# Nanobody mutations against an AP-4-A phosphorylase

The target is AP-4-A phosphorylase from unclassified Candidatus Cloacimonadota.

Target sequence: MNCPFCQIPEDKIIGENQHFFAIWDIHPISQGHCLIISKRHVEDFFALTPEEASSLHELAQETRELLAAKYQPKGFNLLMNCGASAGQSVFHFHLHIMPSYGGVMSGLKNIGRSLMQKFSGAL

Starting nanobody, numbered sequentially along the chain: QVQLQESGGGLVQAGGSLRLSCAASGSVSSFAFWTWYRQAPGKQREWVATMLNKRKAAYASSVEGRFTLSRDNAKNTVYLQMNSLKPEDTAVYYCNLKNNGVDYWGQGTQVTVSS

Here is the predicted structure of the unmutated complex.
């Protein structure tokens, strides 16, 4: 009933298709960090239908194009936390898209530090 | 099928203003993405602005504060208001519409800014 992703104001949406919408993350770990969120209230990636999985990929491509054009990142990390033990704290599907800008700072070591800081309250 | 018609380009002195329009004919999804690009002679195409929702747009840093993108859904049209124009803004401006996963492109409109 009190799901934070079930009623997102229209003016927060930065992209949308039939099954998903995108918003900026309110606590970004990198410039341009955004979320792609399912319109249907389902728990995680494994609850998506094949049609929804295709729709997710389409919006992620459009979102990546926007982020690439605006911020010129060197790459992206995509993260879906599935289950509380994996750091999921909102049980409504969302995909993190996190632009990466560091040549020597790229890789799991840098993102791991940022994720610990972002999700430490949920653990 | 969607067809795009750009208009509003021309010759203007530095410091001047132009307003570009891009009107779509045909069936346009409410989820369509509207983007302006530009290409100067001998250069790669450069992203200018993307309409994010009814009221907000994202801009390239080179034009932010000077250009404003807006849309009129009733007319299936977007407008690029270009103020404080500089010679480096000289380019062919292209409207792009991504509608149901398909890219549509206008033919482009020339903007020339003299010093």
């Amino acid at each position: 009933m009190n799901c934070p992703f079930c009623q997102i104001p229209e003016d927060k949406i930065i992209g949308e298709n039939q099954h998903f919408f995108a918003i900026w993350d309110i606590h970004p770990i990198s410039q341009g960090h955004c979320l792609i969120i399912s319109k249907r209230h389902v728990e995680d990636f494994f609850a998506l239908t094949p049609e929804e999985a295709s729709s997710l990929h389409e919006l992620a491509q459009e979102t990546r194009e926007l982020l690439a054009a605006k911020y010129q990142p060197k790459g992206f990390n995509l993260l879906m936390n599935c289950g509380a033990s994996a750091g999921q704290s909102v049980f409504h599907f969302h995909l993190h898209i996190m632009p990466s800008y560091g040549g020597v700072m790229s890789g799991l070591k840098n993102i791991g530090r940022s994720l610990m800081q972002k999700f430490s309250g949920a653990l | 099928q969607v067809q795009l018609q750009e208009s509003g380009g021309g010759l203007v002195q530095a410091g001047g203003s132009l307003r570009l329009s891009c009107a779509a004919s045909g069936s346009v999804s409410s989820f369509a993405f509207w983007t302006w690009y530009r290409q100067a002679p001998g250069k790669q195409r450069e992203w200018v602005a993307t309409m994010l929702n009814k009221r907000k747009a994202a801009y390239a840093s080179s034009v932010e504060g000077r250009f404003t993108l807006s849309r009129d859904n009733a007319k299936n049209t977007v407008y690029l208001q270009m103020n404080s124009l500089k010679p480096e803004d000289t380019a062919v401006y292209y409207c792009n519409l991504k509608n149901n996963g398909v890219d549509y492109w206008g033919q482009g409109t020339q903007v020339t800014v003299s010093s």

All structures and binding effects described here come from computation, with none measured in an experiment.

## L52Y+K54N

How does L52Y+K54N, in the binder's CDR2, compare with the starting design, our first reference?

Prediction: It is a far poorer predicted binder. In the reference, L52 rests against target I14 and L66, and K54 forms a salt bridge with target E10. The variant cannot be placed reliably, so added bulk and lost charge are only possible explanations.

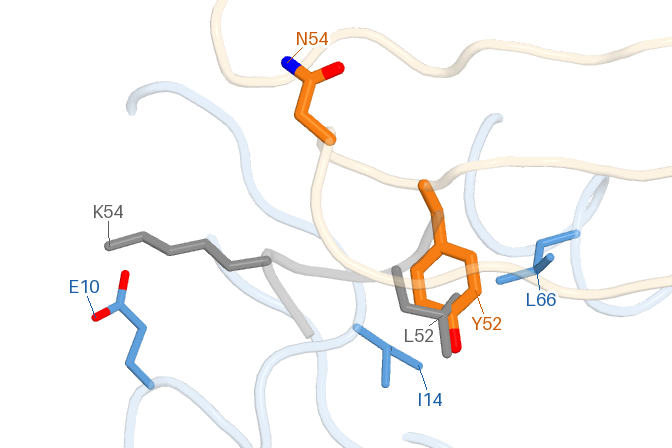
L52Y+K54N near target E10, I14 and L66, with old side chains gray, new ones orange and target residues blue. These views use one predicted model apiece and draw its polar contacts as dashes; the description keeps to bonds found in a majority of the models.

## F33L+L52Y+Y59F

What happens with F33L in CDR1 and L52Y+Y59F in CDR2?

Prediction: A large predicted loss follows, with no dependable binding geometry. The mutations shrink a side chain lying against target G15 and E62 and again enlarge L52. Y59 bonds to target K70 through its backbone, which phenylalanine could also do, but the effects cannot be separated.

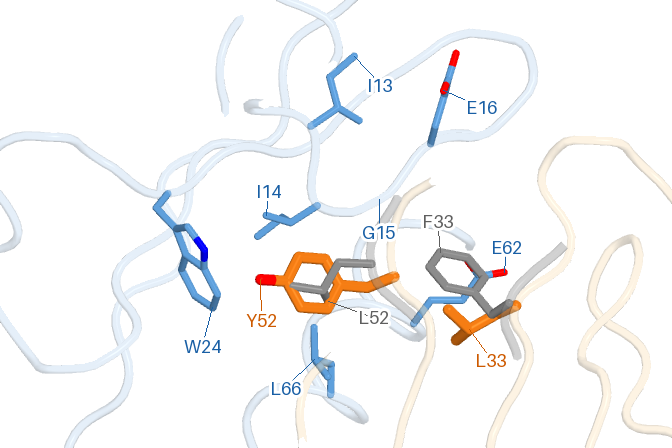
L52Y and F33L near target I14, G15, E62 and L66.

## N53Q

What does N53Q, a slightly longer amide in CDR2, do?

Prediction: The variant is a much poorer predicted binder, and its position on the target is uncertain. N53 hydrogen-bonds to the backbone of target I13. Glutamine offers the same chemistry one carbon farther out, which suggests that reach matters here.

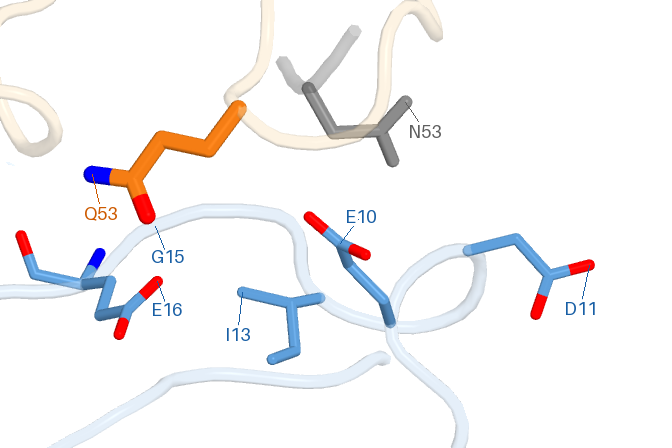
N53Q, laid onto the earlier design's pose, near target D11, I13 and E16.

## F33V+A58F+Y59E

How does the binder respond to F33V in CDR1 with A58F+Y59E in CDR2?

Prediction: The predicted loss is large. Valine removes the ring lying against target G15 and E62. Phenylalanine adds bulk where A58 only grazes target L66 and K70, and glutamate brings a charge near that lysine. With no trustworthy model of the complex, the cause remains open.

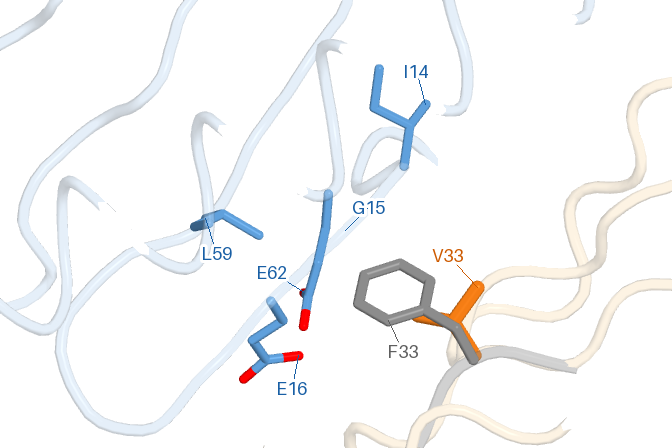
F33V, laid onto the earlier design's pose, near target G15 and E62.

## F31L+F33D

What follows from replacing both CDR1 phenylalanines with F31L+F33D?

Prediction: This is a far poorer predicted binder, without a reliable pose. In the reference, F31 covers target E16, N17 and Q18, while F33 meets target G15 and E62. Losing both rings may cost packing, and aspartate may be repelled by E62.

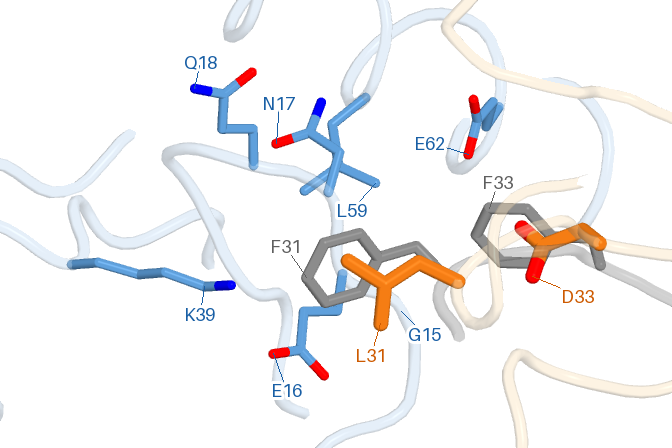
F31L+F33D near target G15, E16, N17, Q18 and E62.

## K56L

Does the CDR2 mutation K56L make a difference?

Prediction: It brings a large predicted loss and leaves the pose uncertain. K56 only brushes target D11, so its contacts do not explain an effect this size. Leucine may simply be ill suited to such a polar neighborhood.

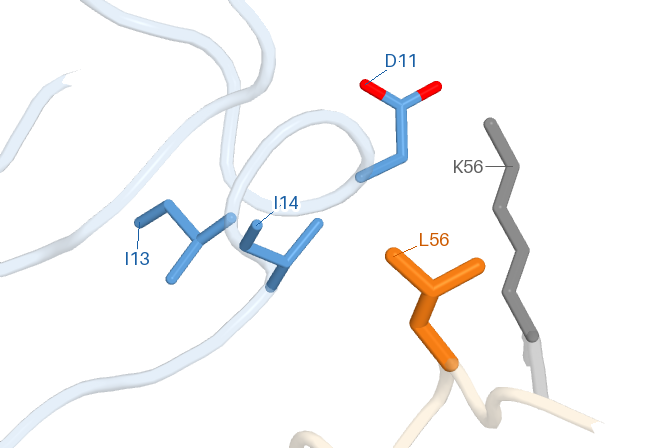
K56L near target D11, I13 and I14.

## F33W

How does a larger ring in CDR1, F33W, fare?

Prediction: It is a better predicted binder. Tryptophan keeps the packing against target G15 and E62, extends it to target L66, and hydrogen-bonds to E62. Its broader surface and ring NH, which phenylalanine lacks, plausibly explain the gain. F33W is carried forward as the reference.

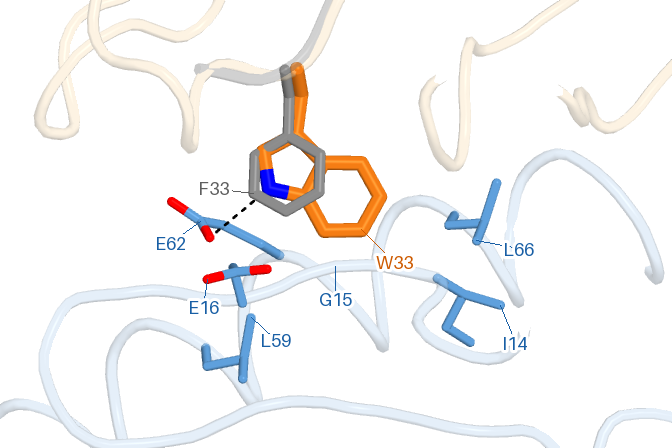
F33W near target G15, E62 and L66.

## F31Y+L52W

What comes of F31Y in CDR1 together with L52W in CDR2?

Prediction: The pair gives a large predicted loss. Y31 still covers target E16, N17 and Q18 and adds a hydrogen bond to target K39. W52 keeps contact with target I14 and L66, reaches G15 and bonds to the I14 backbone. However, binder W33 loses its bond to target E62. The two tryptophans may crowd each other, so new contacts need not mean a better fit.

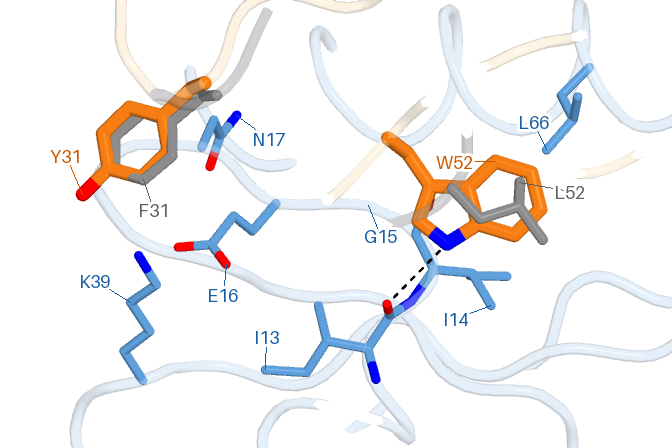
F31Y+L52W near target I14, G15, E16, K39 and L66.

## F31Y+K56N

And if F31Y is paired with K56N in CDR2?

Prediction: The result is a predicted gain. Y31 lies on target E16, N17 and Q18, as phenylalanine did. N56 hydrogen-bonds to the backbone of target D11, which lysine only skimmed, and binder N53 now rests against D11 too. CDR2 may be better seated, though neither mutation is tested alone. Both join W33 in the reference.

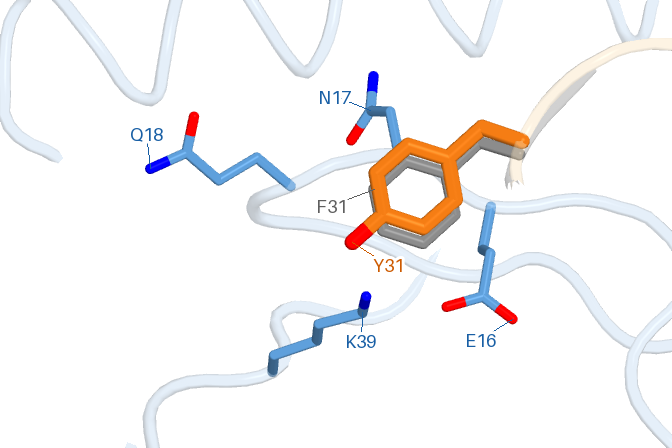
F31Y near target E16, N17 and Q18.

## S30K+W33R+K54R

What is the effect of S30K+W33R in CDR1 with K54R in CDR2?

Prediction: This variant is a better predicted binder. R33 trades tryptophan's contacts with target G15, E62 and L66 for a hydrogen bond to the backbone of target I14. R54 packs against target E10 and forms a salt bridge, whereas K54 hardly reaches it in the reference. Position 30 makes no lasting contact before or after.

Added positive charge may suit this acidic surface, but no single mutation can take the credit. All three enter the reference, where Y31 also bonds to target K39.

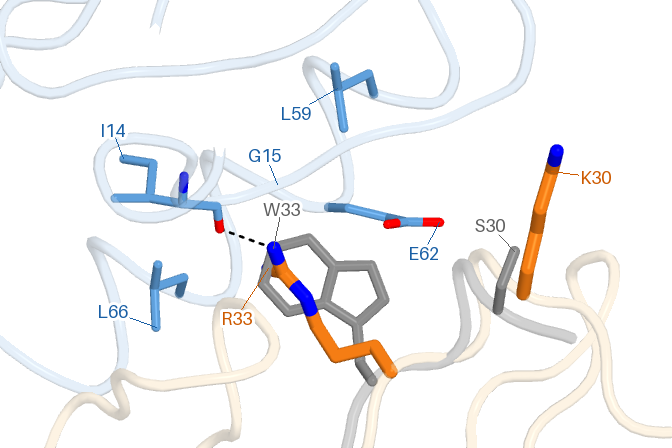
S30K+W33R, with target I14, G15, E62 and L66.

## Y31F+R33F+R54K

What if Y31F+R33F+R54K restores three starting residues?

Prediction: A large predicted loss results. F31 keeps its packing but cannot hydrogen-bond to target K39. F33 returns to target G15 and E62, giving up the I14 backbone bond, and K54 has no stable contact with target E10. These polar contacts vanish together, so their separate worth is unclear.

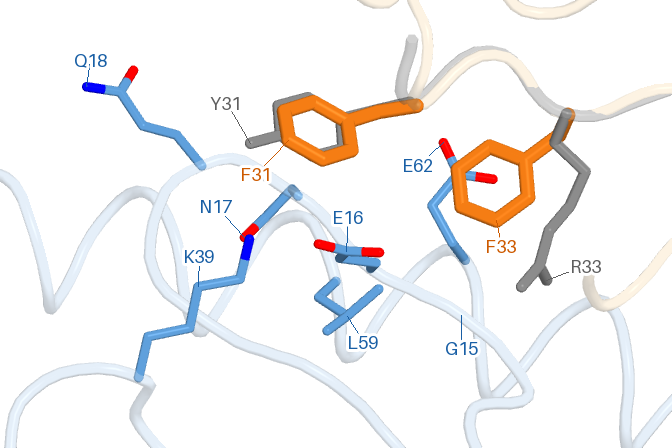
Y31F and R33F near target G15, E16, N17, Q18, K39 and E62.

## Y31D

How does an acid in CDR1, Y31D, compare?

Prediction: It is a poorer predicted binder. Aspartate touches only target E16, losing the packing on N17 and Q18 and the bond to K39. Binder R33 gains a bond to the backbone of target E62, which apparently does not compensate. A short acid probably covers this strand poorly and may repel E16.

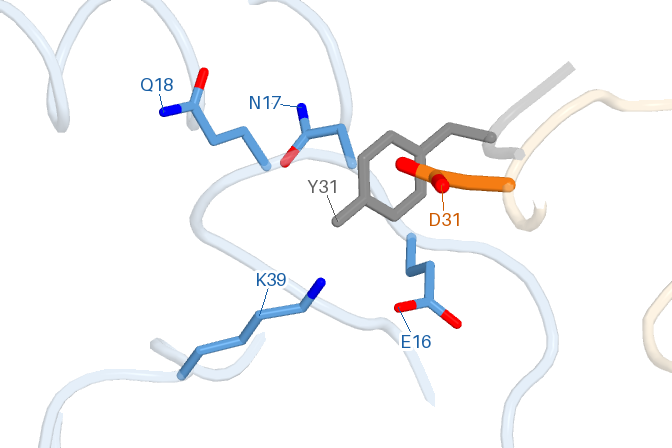
Y31D near target E16, N17, Q18 and K39.

## R54Y

What does R54Y, exchanging a CDR2 charge for a ring, do?

Prediction: Predicted binding is about the same. Tyrosine gives up the salt bridge with target E10 but lies against both E10 and D11. Either that packing compensates or the exposed charge pair contributes little. The reference keeps R54.

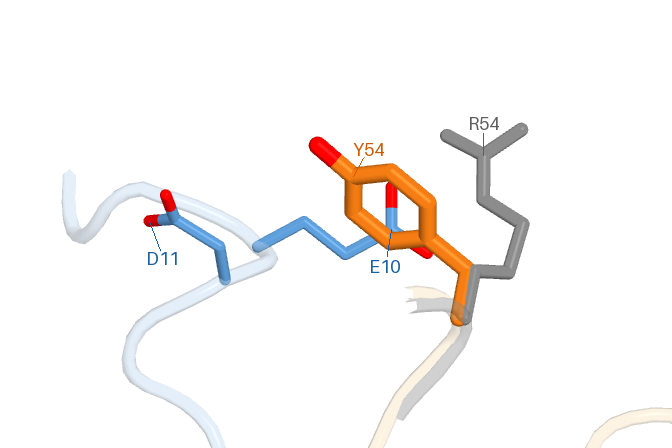
R54Y near target E10 and D11.

## N53Y

How does a ring fare one position earlier, with N53Y?

Prediction: The mutation gives a predicted loss. N53 rests on target D11 and hydrogen-bonds to the backbone at D11 and I13. Tyrosine replaces this with packing against target E10, I13 and E16. As with glutamine, a longer side chain seems unable to stand in for the compact amide.

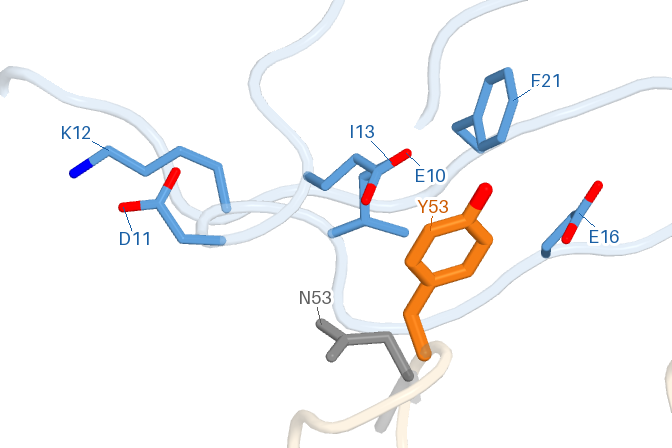
N53Y near target E10, D11, I13 and E16.

## R33K+N53Y+N56R

What happens when N53Y is joined by R33K in CDR1 and N56R in CDR2?

Prediction: The combination is a far poorer predicted binder. K33 swaps the bond to the target's I14 backbone for a salt bridge with E62. Y53 again loses asparagine's backbone bonds, while R56 retains the one to target D11. The loss exceeds that of N53Y alone, suggesting a further cost from R33K, N56R or both.

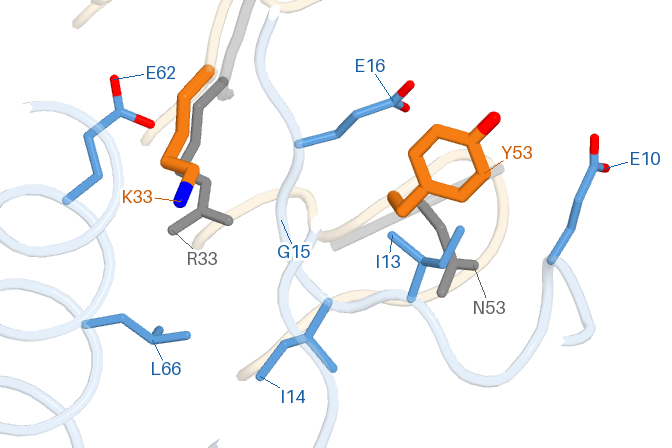
R33K and N53Y near target E10, I13, I14, E16 and E62.

## R55Y

Does R55Y, also in CDR2, shift the balance?

Prediction: There is little predicted change. R55 only grazes target D11, while tyrosine settles against target E10 and D11. As at position 54, a ring on this acidic helix seems to be tolerated without clear benefit. R55 stays in the reference.

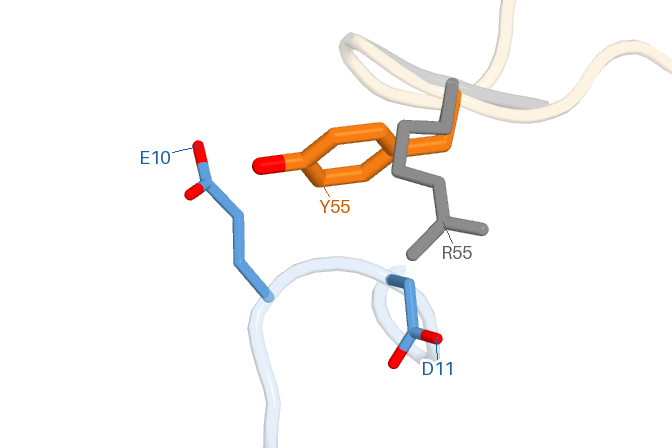
R55Y near target E10 and D11.

## L52A

What follows from trimming a CDR2 side chain with L52A?

Prediction: The predicted loss is large. Leucine packs against target I14 and L66, whereas alanine scarcely reaches I14 and G15. Binder R33 and N53 lose their bonds to the target backbone at I14 and D11, respectively, although binder N56 gains one at I13. Leucine probably both fills a hydrophobic patch and holds its neighbors in register.

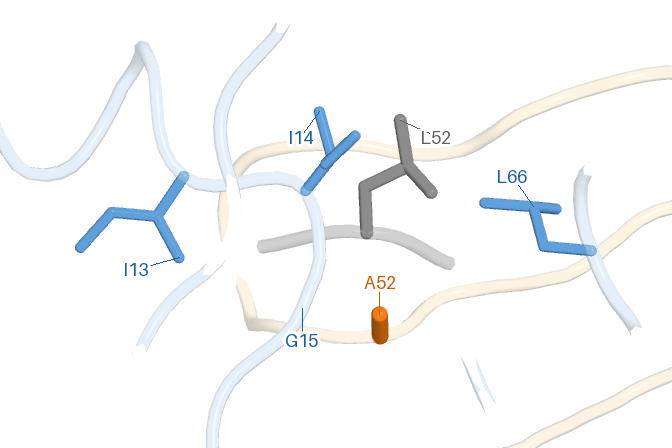
L52A near target I13, I14, G15 and L66.

## N53R

How does a positive charge in CDR2, N53R, perform?

Prediction: It is a much poorer predicted binder. Arginine forms salt bridges with target E10 and E16 and packs against I13, and binder R33 gains a bond to the target's E62 backbone. Yet asparagine's bonds to the backbone at D11 and I13 are gone. Pairing charges apparently cannot replace that close fit.

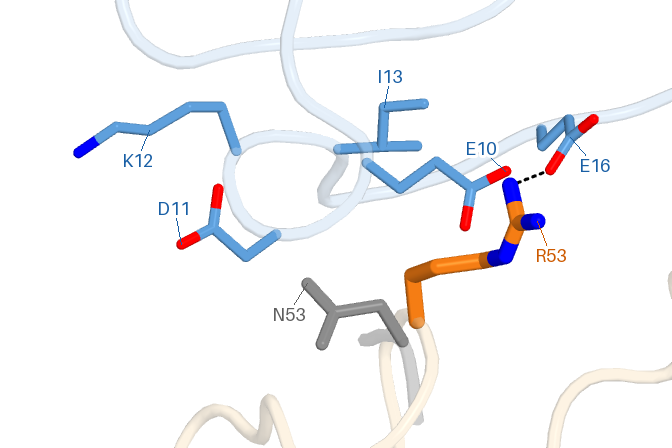
N53R near target E10, D11, I13 and E16.

## Y31F+R54P

What is the outcome of Y31F in CDR1 with R54P in CDR2?

Prediction: The variant is roughly level with the reference in predicted binding and is not carried forward. F31 keeps the packing on target E16, N17 and Q18 without the K39 bond, and P54 touches target E10 without a salt bridge. Both polar contacts therefore look dispensable. This hints that R33F drove the loss in Y31F+R33F+R54K, though it is never tested alone.

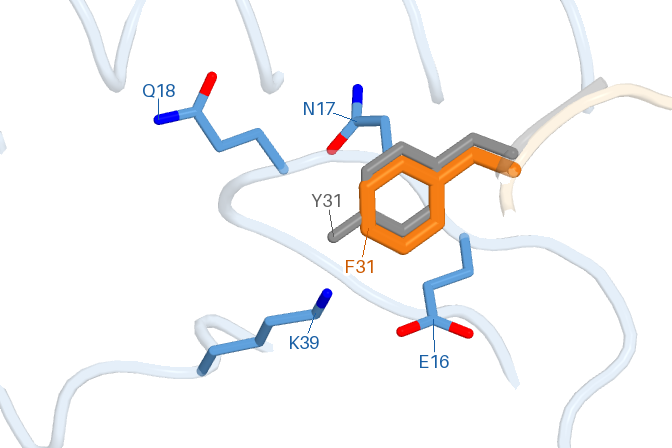
Y31F near target E16, N17, Q18 and K39.

## The final design: S30K+F31Y+F33R+K54R+K56N

The best design overall is a far better predicted binder than the starting nanobody, and its interface is modelled with confidence.

Final sequence: QVQLQESGGGLVQAGGSLRLSCAASGSVSKYARWTWYRQAPGKQREWVATMLNRRNAAYASSVEGRFTLSRDNAKNTVYLQMNSLKPEDTAVYYCNLKNNGVDYWGQGTQVTVSS

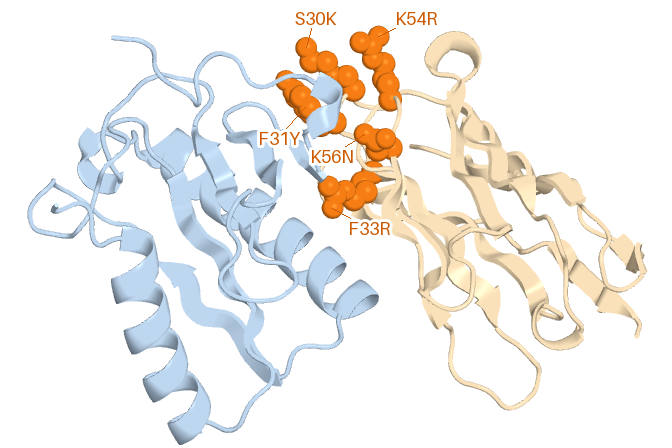
The final complex, with the target pale blue, the binder pale orange and side chains that differ from the start as orange spheres.

## What this target wants from a binder

The predictions favor a medium-sized hydrophobic residue at binder position 52, against target I14 and L66, and a short amide at 53, bonded to the target backbone at D11 and I13. Leucine and asparagine outperform every replacement tried, although the larger rings at 52 appear only alongside other mutations.

In CDR1, the predictions favor an aromatic ring at 31 across target E16, N17 and Q18, with the hydroxyl apparently optional. At 33, tryptophan improves on phenylalanine, and the best design uses arginine to reach the target's I14 backbone. Asparagine at 56, bonded to the target's D11 backbone, is also favored as part of a combination. Positions 54 and 55 are more permissive.

The final model also rests binder T50 on target L66, W47 on target A69 and K70, and K98 on target E62. Target K70 meets the backbone of binder Y59 and forms a salt bridge with binder E64. None of these is tested individually.

The predictions argue against shrinking L52, lengthening N53, or placing aspartate at 31 or leucine at 56. Above all, they warn against giving up close packing or backbone hydrogen bonds for new salt bridges, even on this acidic surface.